Scientist: The surface this binder covers on the bacterial transcription elongation factor GreA/GreB is a stretch of strands, a neighbouring polar loop and a patch of hydrophobic side chains. The binder is a helical miniprotein of 63 residues.

The target sequence is: MSIKPKIMISSLDAERLEILLETLSQNAFPGRDDLEAELARAEVVDPEEIPPTVVTMNSTVRFRVESSAEEFCLTLVYPKDVDTSGEKISILAPVGSALLGLAQGDEIEWPKPGGGVLRVRIVEVTYQPERSGEYYR

The starting binder is: SQLKRLYKIIKVLAGYLTKEELELFFNALKKQYEEAKGKYDEKYKEAKRIYEEAKKIYEKYMQ

A model of the two together, with the target as the first chain:
């Protein structure tokens, strides 16, 4: 049972994610059912209404992993845009699916596959397409 | 550097990637190690240490 609030996503992201999931096989990635469930209950709004502090598709997010004291600055992308720069993470990855819809200041726990948790804090959304990194970035 | 960025992702986030992404990132890291190997300098020593640690993590999650 979950009492987690609905994530907020743009109508554009919702449509693109639906199309992506329709093109993938049933077992294309491990978190498919969880992502579909989050999308089905999400609050869908116009892109102009998404707060600038919310992680959206193609947003760049700086987050800190408390146990390792490591900080990441990664862009959440569709699979077609994944590369080897070390600056991008796919929406299909469990870490990517977990970031979508979080906001600056949020703290979450990511369950590890073998048990235990990874504690994560969203520090900053440094770029959000809906604001274009403030219009053109 | 790309090597260090990839290593940090693998070191901390390997269990939260798809297997396809973990393999993609590890192979890119391995390529950089192999490219450094011919020079036997301080960058090679660092790349070797990083590669050996990343390989251990990769094998853990790909079994």

How do they fit together?

Colleague: The binder's first helix runs from the target's T84–E87 loop across strand residues E70 and F72. The binder loop that follows reaches target V95 and W110, and the second helix returns past target S90 and T84. All structures and effects here are computed predictions, assessed at the interface, rather than measurements. Each mutant is compared with the parent sequence, the best design up to that point.

Scientist: Take L13M/L17M. Binder L13 rests against target F72, and L17, in the loop, against target I89. What happens?

Colleague: The mutant ranks far worse, and the prediction cannot place it reliably on the target. Methionine is hydrophobic too, but longer and more flexible, so leucine's shape may matter at one or both sites.

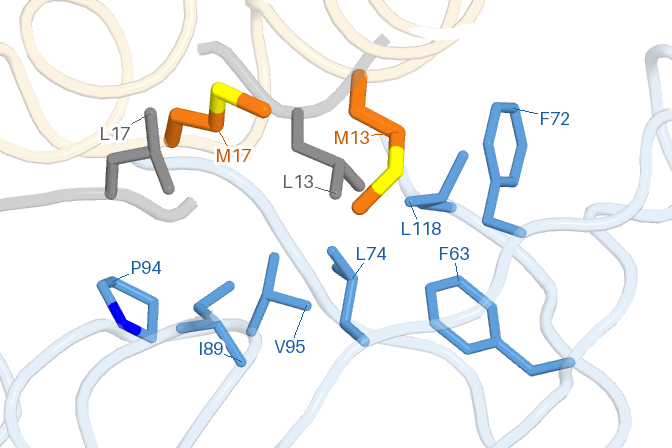
L13M/L17M near target F72 and I89, with old side chains in gray, new ones in orange and target residues in blue. In every panel, a dashed line is a polar contact in that particular model; some don't hold up in repeat predictions, and the text doesn't count them.

Scientist: What about L17P/E21F? Besides L17's contact with target I89, this involves E21 in the second helix, which hydrogen-bonds to the backbone of target S90.

Colleague: Computed binding drops sharply, with no trustworthy bound arrangement. Proline could distort the loop, and phenylalanine's side chain cannot make that hydrogen bond. Either might be responsible.

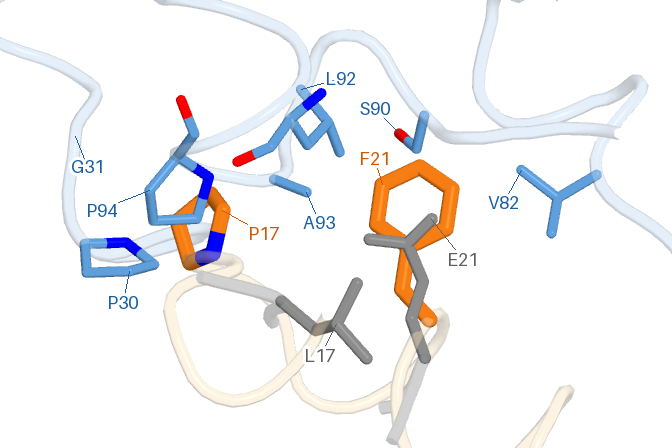
L17P/E21F overlaid on the parent's pose, near target S90, L92 and A93.

Scientist: And G15Y? This loop glycine only grazes target P113.

Colleague: It is predicted to impair binding. The tyrosine does settle against P113, while binder Q2 gains contact with target S85 and binder K11 forms a salt bridge with target E70. Those gains don't explain the decline; perhaps the loop accommodates a bulky ring poorly.

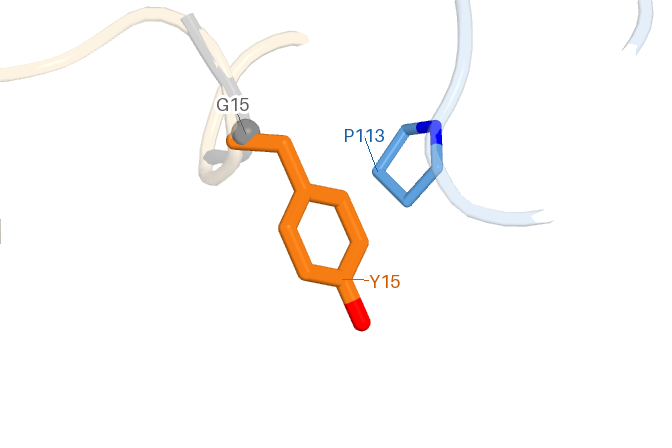
G15Y beside target P113.

Scientist: Next door is Y16I. The tyrosine nestles among target V95, W110, P111, K112 and L118, and its backbone hydrogen-bonds to that of V95.

Colleague: That mutant is predicted to bind far more weakly, and its position on the target becomes uncertain. A short, branched isoleucine probably cannot span the patch as the flat ring does.

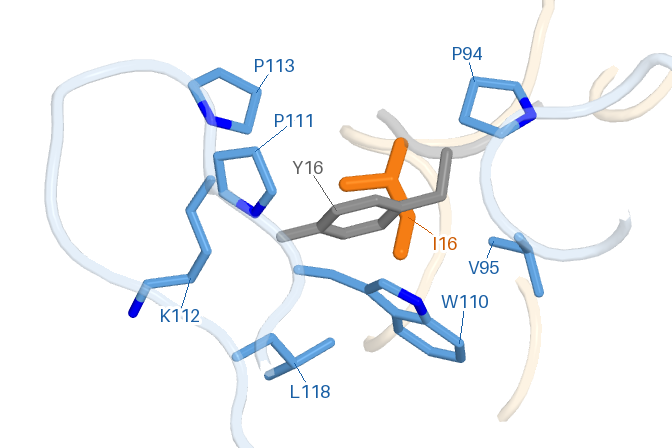
Y16I among target V95, W110, P111, K112 and L118.

Scientist: How does K8I fare? In the first helix, K8 lies along target E70 and F72 and hydrogen-bonds to the backbone of E71.

Colleague: It ranks about the same, so the parent sequence stays. Isoleucine keeps the E70 and F72 contacts without the hydrogen bond, and binder Q2 picks up target S85. Lysine's hydrocarbon stem may be as useful here as its charged tip.

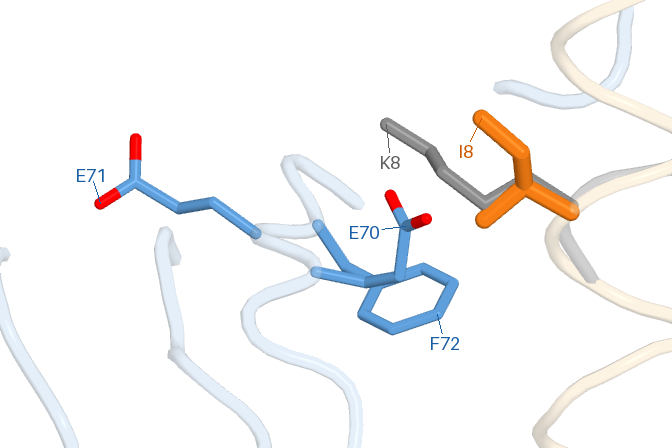
K8I next to target E70, E71 and F72.

Scientist: Consider Y16F/L17F, at the loop positions facing the target's W110 patch and I89.

Colleague: It underperforms badly in silico. F16 keeps the tyrosine's contacts, including the backbone hydrogen bond, and F17 still touches I89. Elsewhere, though, binder L6, T18 and E21 lose their packing against target G86, L92 and S90, respectively. A larger residue at 17 may shift the binder, but the missing hydroxyl at 16 could also matter.

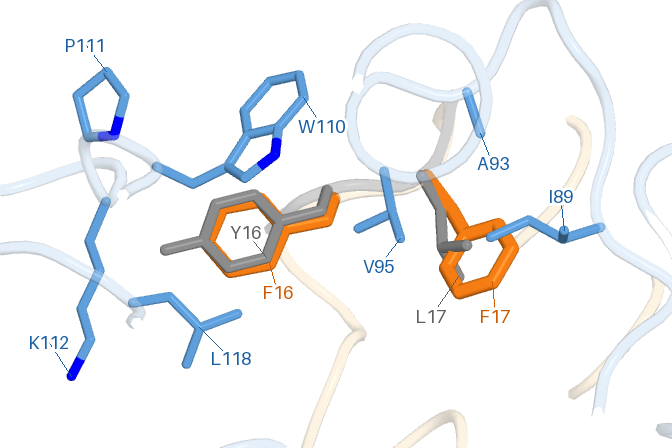
Y16F/L17F with target I89, V95, W110 and P111.

Scientist: What does L13P do to the first-helix position that touches target F72?

Colleague: It is predicted to impair binding severely, and no dependable complex emerges. Proline lacks both leucine's reach and the backbone NH that a helix uses, so packing and helix shape may suffer together.

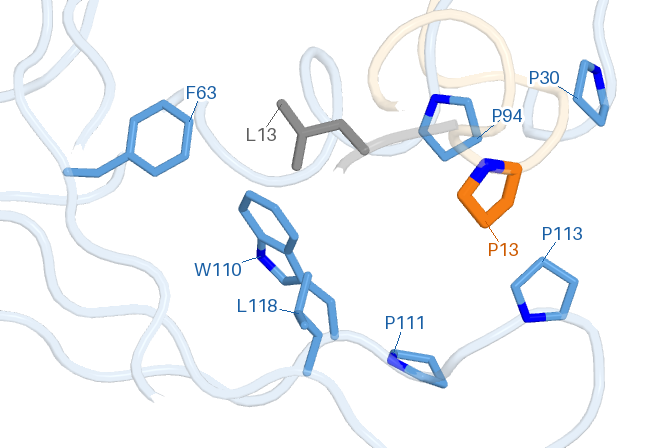
L13P overlaid on the parent's pose, with target F63, P94 and W110.

Scientist: Now R5Q/K8Y. Binder R5 lies over target G86 and E87, with a salt bridge to E87 and a hydrogen bond to the S85 backbone. K8 contacts target E70 through F72.

Colleague: Computed binding goes down. Q5 only brushes the loop, and Y8 keeps E70 and F72 but not the bond to E71. Binder L6 also loses target G86, and binder V12 loses target E70. Since K8I gives up the same E71 bond harmlessly, I suspect the loss of arginine, though tyrosine's bulk may contribute.

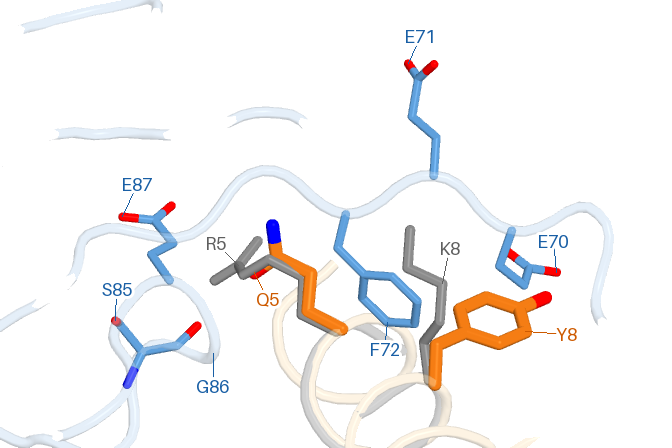
R5Q/K8Y beside target E70–F72 and S85–E87.

Scientist: And K11A? In the parent, this first-helix lysine makes only glancing contact with target E70.

Colleague: Predicted binding is essentially unchanged. Alanine has no lasting contact with the target, which suggests the lysine contributes little in this parent.

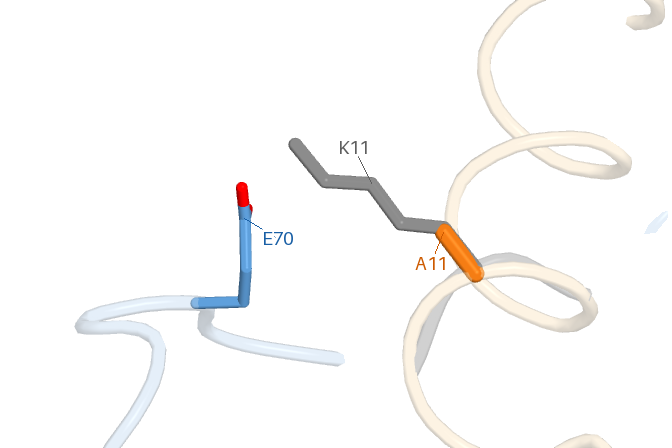
K11A near target E70.

Scientist: What about K8L/L13D? Both old residues touch target F72, and K8 also meets E70 and E71.

Colleague: It ranks much worse, without a credible docked position. Aspartate puts a charge against an aromatic ring where leucine offered a nonpolar surface. That is the likelier culprit, given that position 8 accepts isoleucine, but neither swap appears alone.

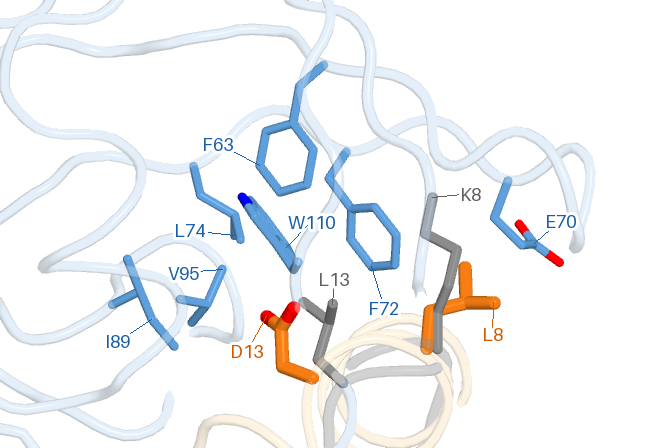
K8L/L13D overlaid on the parent's pose, near target E70, F72 and L74.

Scientist: Then K8E/L24Q, pairing the lysine beside target E70 and F72 with a second-helix leucine that leans on target T84.

Colleague: This is predicted to bind much more weakly, and the binder's placement is unresolved. Glutamate at 8 could be repelled by E70, while glutamine makes the T84 contact more polar. Their effects can't be separated.

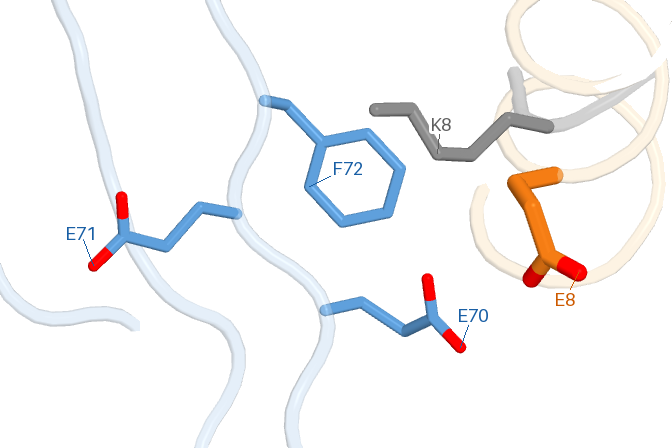
K8E, from K8E/L24Q, facing target E70, E71 and F72.

Scientist: What happens with R5H alone, at the arginine that bonds to target S85 and E87?

Colleague: Computed binding falls steeply, and no reliable binding mode remains. Histidine is shorter and mostly uncharged, so it probably cannot reproduce arginine's salt bridge and backbone hydrogen bond.

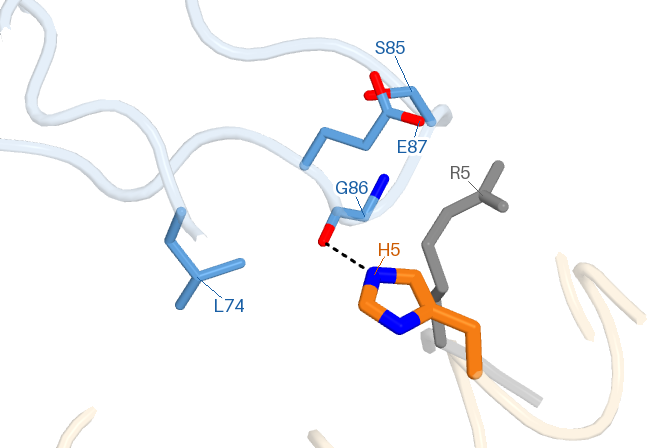
R5H near target S85, G86 and E87.

Scientist: Take Q2S/A28E. Binder Q2, early in the first helix, hydrogen-bonds to both the side chain and backbone of target T84. A28 touches T84 from the second helix.

Colleague: The pair ranks far worse. S2 loses those bonds and just skims target S85, while E28 still contacts T84. Glutamate may be too large or too negative beside this acidic loop, although the serine could share the blame.

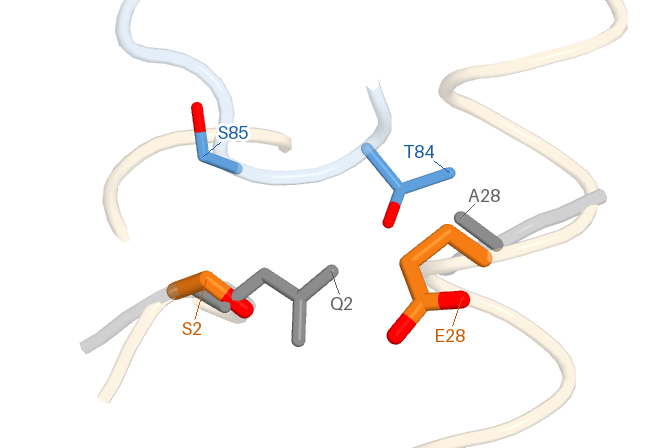
Q2S/A28E around target T84 and S85.

Scientist: And Q2T by itself, again at the glutamine bonded to target T84?

Colleague: It performs about equally in silico. Threonine drops the T84 bonds and sits against target S85 instead. Those bonds therefore look replaceable, which points tentatively toward A28E in the previous mutant.

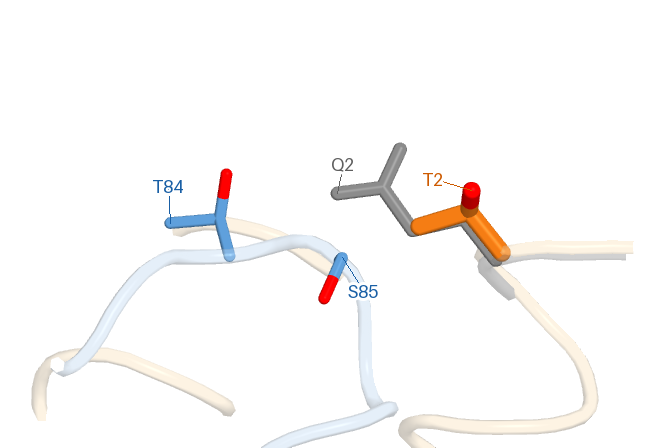
Q2T beside target T84 and S85.

Scientist: What about K43E? That lysine is in the third helix and has no persistent contact with the target.

Colleague: It is predicted to improve binding, and this mutant becomes the parent sequence. The glutamate makes no persistent contact either, so the contacts don't explain the gain. An effect on the binder's own fold or charge balance is possible.

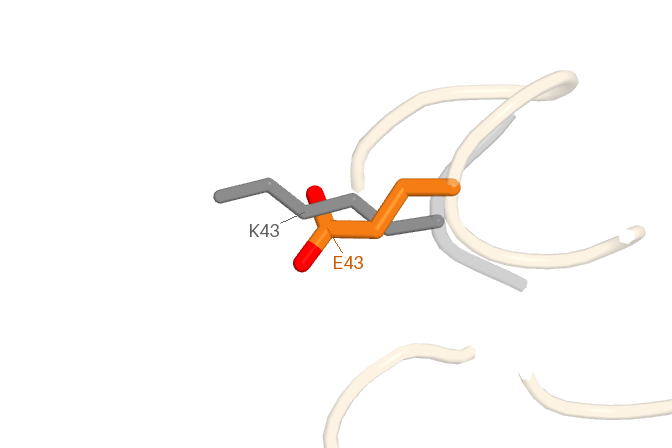
K43E, with no target residue close enough to be drawn.

Scientist: On that background, how does R5E/F25L fare? R5 holds target S85 through E87, and F25, in the second helix, lightly touches target V82, D83, K88 and I89.

Colleague: It underperforms by a wide margin in silico. E5 loses steady contact with the target, and L25 only brushes target D83 and T84. Binder L24 gains target D83, but binder L6 loses target G86. Repulsion between E5 and target E87 would fit the other swaps at 5, though losing the ring at 25 may add to it.

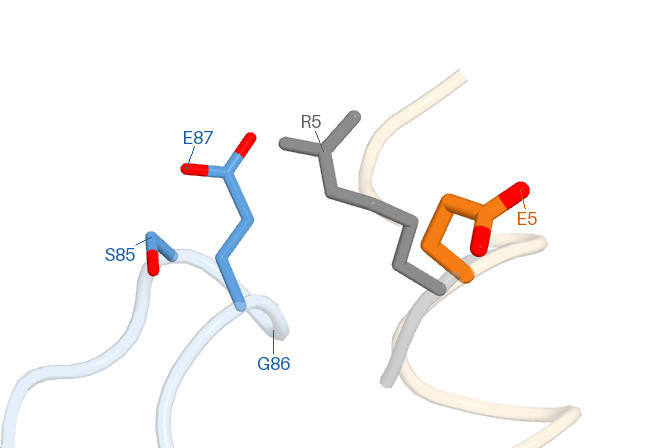
R5E, from R5E/F25L, facing target S85, G86 and E87.

Scientist: Now Q2R/Q32L. In this parent, Q2 hydrogen-bonds to the backbone of target T84, while Q32, in the second helix, has no regular target contact.

Colleague: The mutant is predicted to bind more tightly, so both swaps join K43E in the parent sequence. R2 bonds to the side chain and backbone of T84 and lies against S85, while L32 stays off the interface. A long, positive hydrogen-bond donor plausibly suits this acidic loop, but leucine could also steady the helix, so the credit stays with the pair.

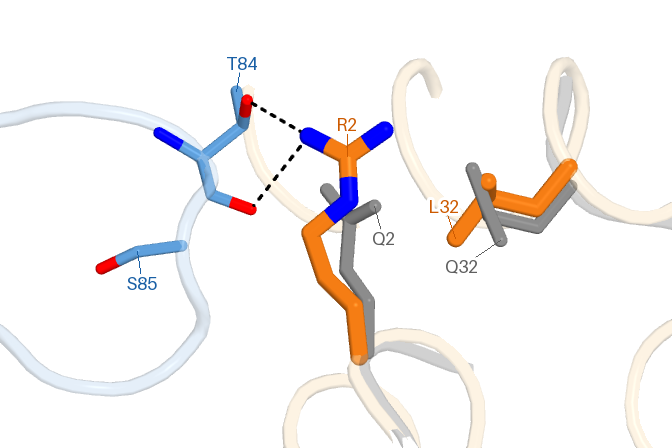
Q2R/Q32L with target T84 and S85.

Scientist: And K4R/K11R? Binder K4, in the first helix, has no stable target contact, while K11 forms a salt bridge with target E70 in the current parent.

Colleague: Computed binding holds level, and the swaps aren't kept. R4 still doesn't engage the target and R11 preserves the salt bridge, so either positive side chain seems to serve.

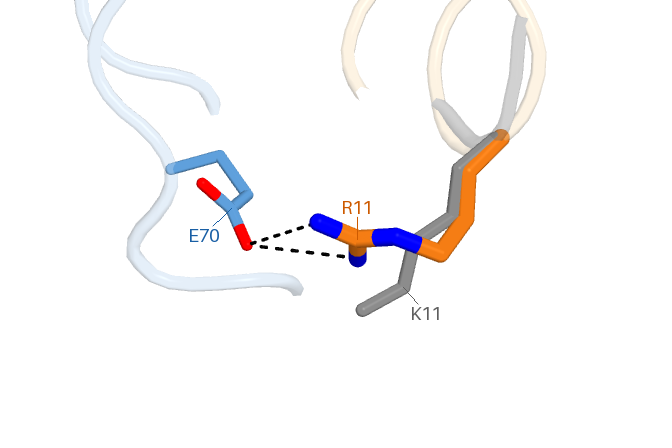
K11R, from K4R/K11R, beside target E70.

Scientist: What about K11R/G15P? That combines the lysine paired with target E70 and the loop glycine, which has no steady target contact in this parent.

Colleague: It ranks level with the parent sequence, which stays. R11 keeps the salt bridge, and P15 meets target P113. As with tyrosine, touching P113 brings no evident benefit, although the loop seems to tolerate the compact proline better.

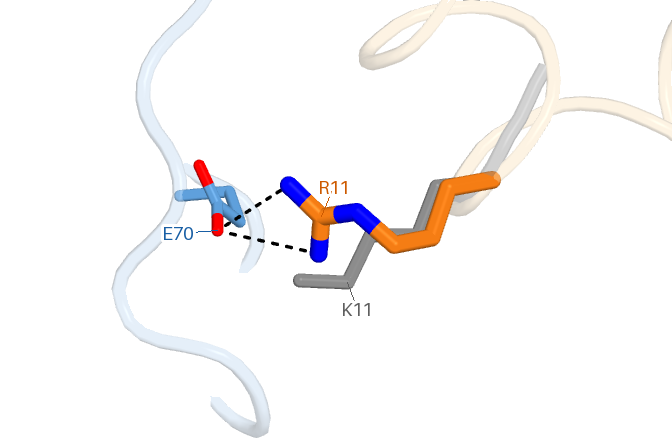
K11R, from K11R/G15P, near target E70.

Scientist: So which design comes out best overall?

Colleague: The one carrying Q2R/Q32L/K43E. It ranks far better than the start, and its interface is predicted with confidence, although whether it really binds is unknown.

Its sequence is: SRLKRLYKIIKVLAGYLTKEELELFFNALKKLYEEAKGKYDEEYKEAKRIYEEAKKIYEKYMQ

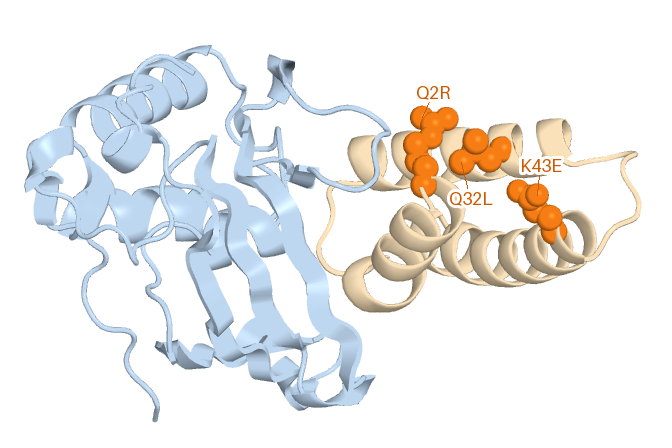
The whole final complex, with the target in pale blue, the binder in pale orange and side chains that differ from the start as orange spheres.

Scientist: What does this target want from a binder?

Colleague: At the target's T84–E87 loop, the predictions favor long, positive hydrogen-bond donors: arginine at binder position 5 for S85 and E87 and, more tentatively, at 2 for T84. Along the target's strands, they favor the nonpolar I9, V12 and L13 against F72. Binder position 8 takes lysine or isoleucine, and 11 takes lysine, arginine or, in the starting design, alanine.

In the binder loop, they favor tyrosine at 16, covering target V95, W110, P111 and L118, with its backbone bonded to V95. Leucine at 17 is worth keeping, since every mutant replacing it ranks far worse, though always with a second swap and although its I89 contact is absent from the final model. In the second helix, binder E21 bonds to target S90, F25 meets target V82, and L24 and the small A28 rest on target T84. Away from the interface, E43 is favored, as is L32 in company with R2.

The predictions argue against histidine at 5, proline at 13, tyrosine at 15 and isoleucine at 16. With less certainty, because they come from paired swaps, they also disfavor acidic side chains at 5, 8, 13 and 28, where the binder faces the target's own acidic residues or the ring of F72.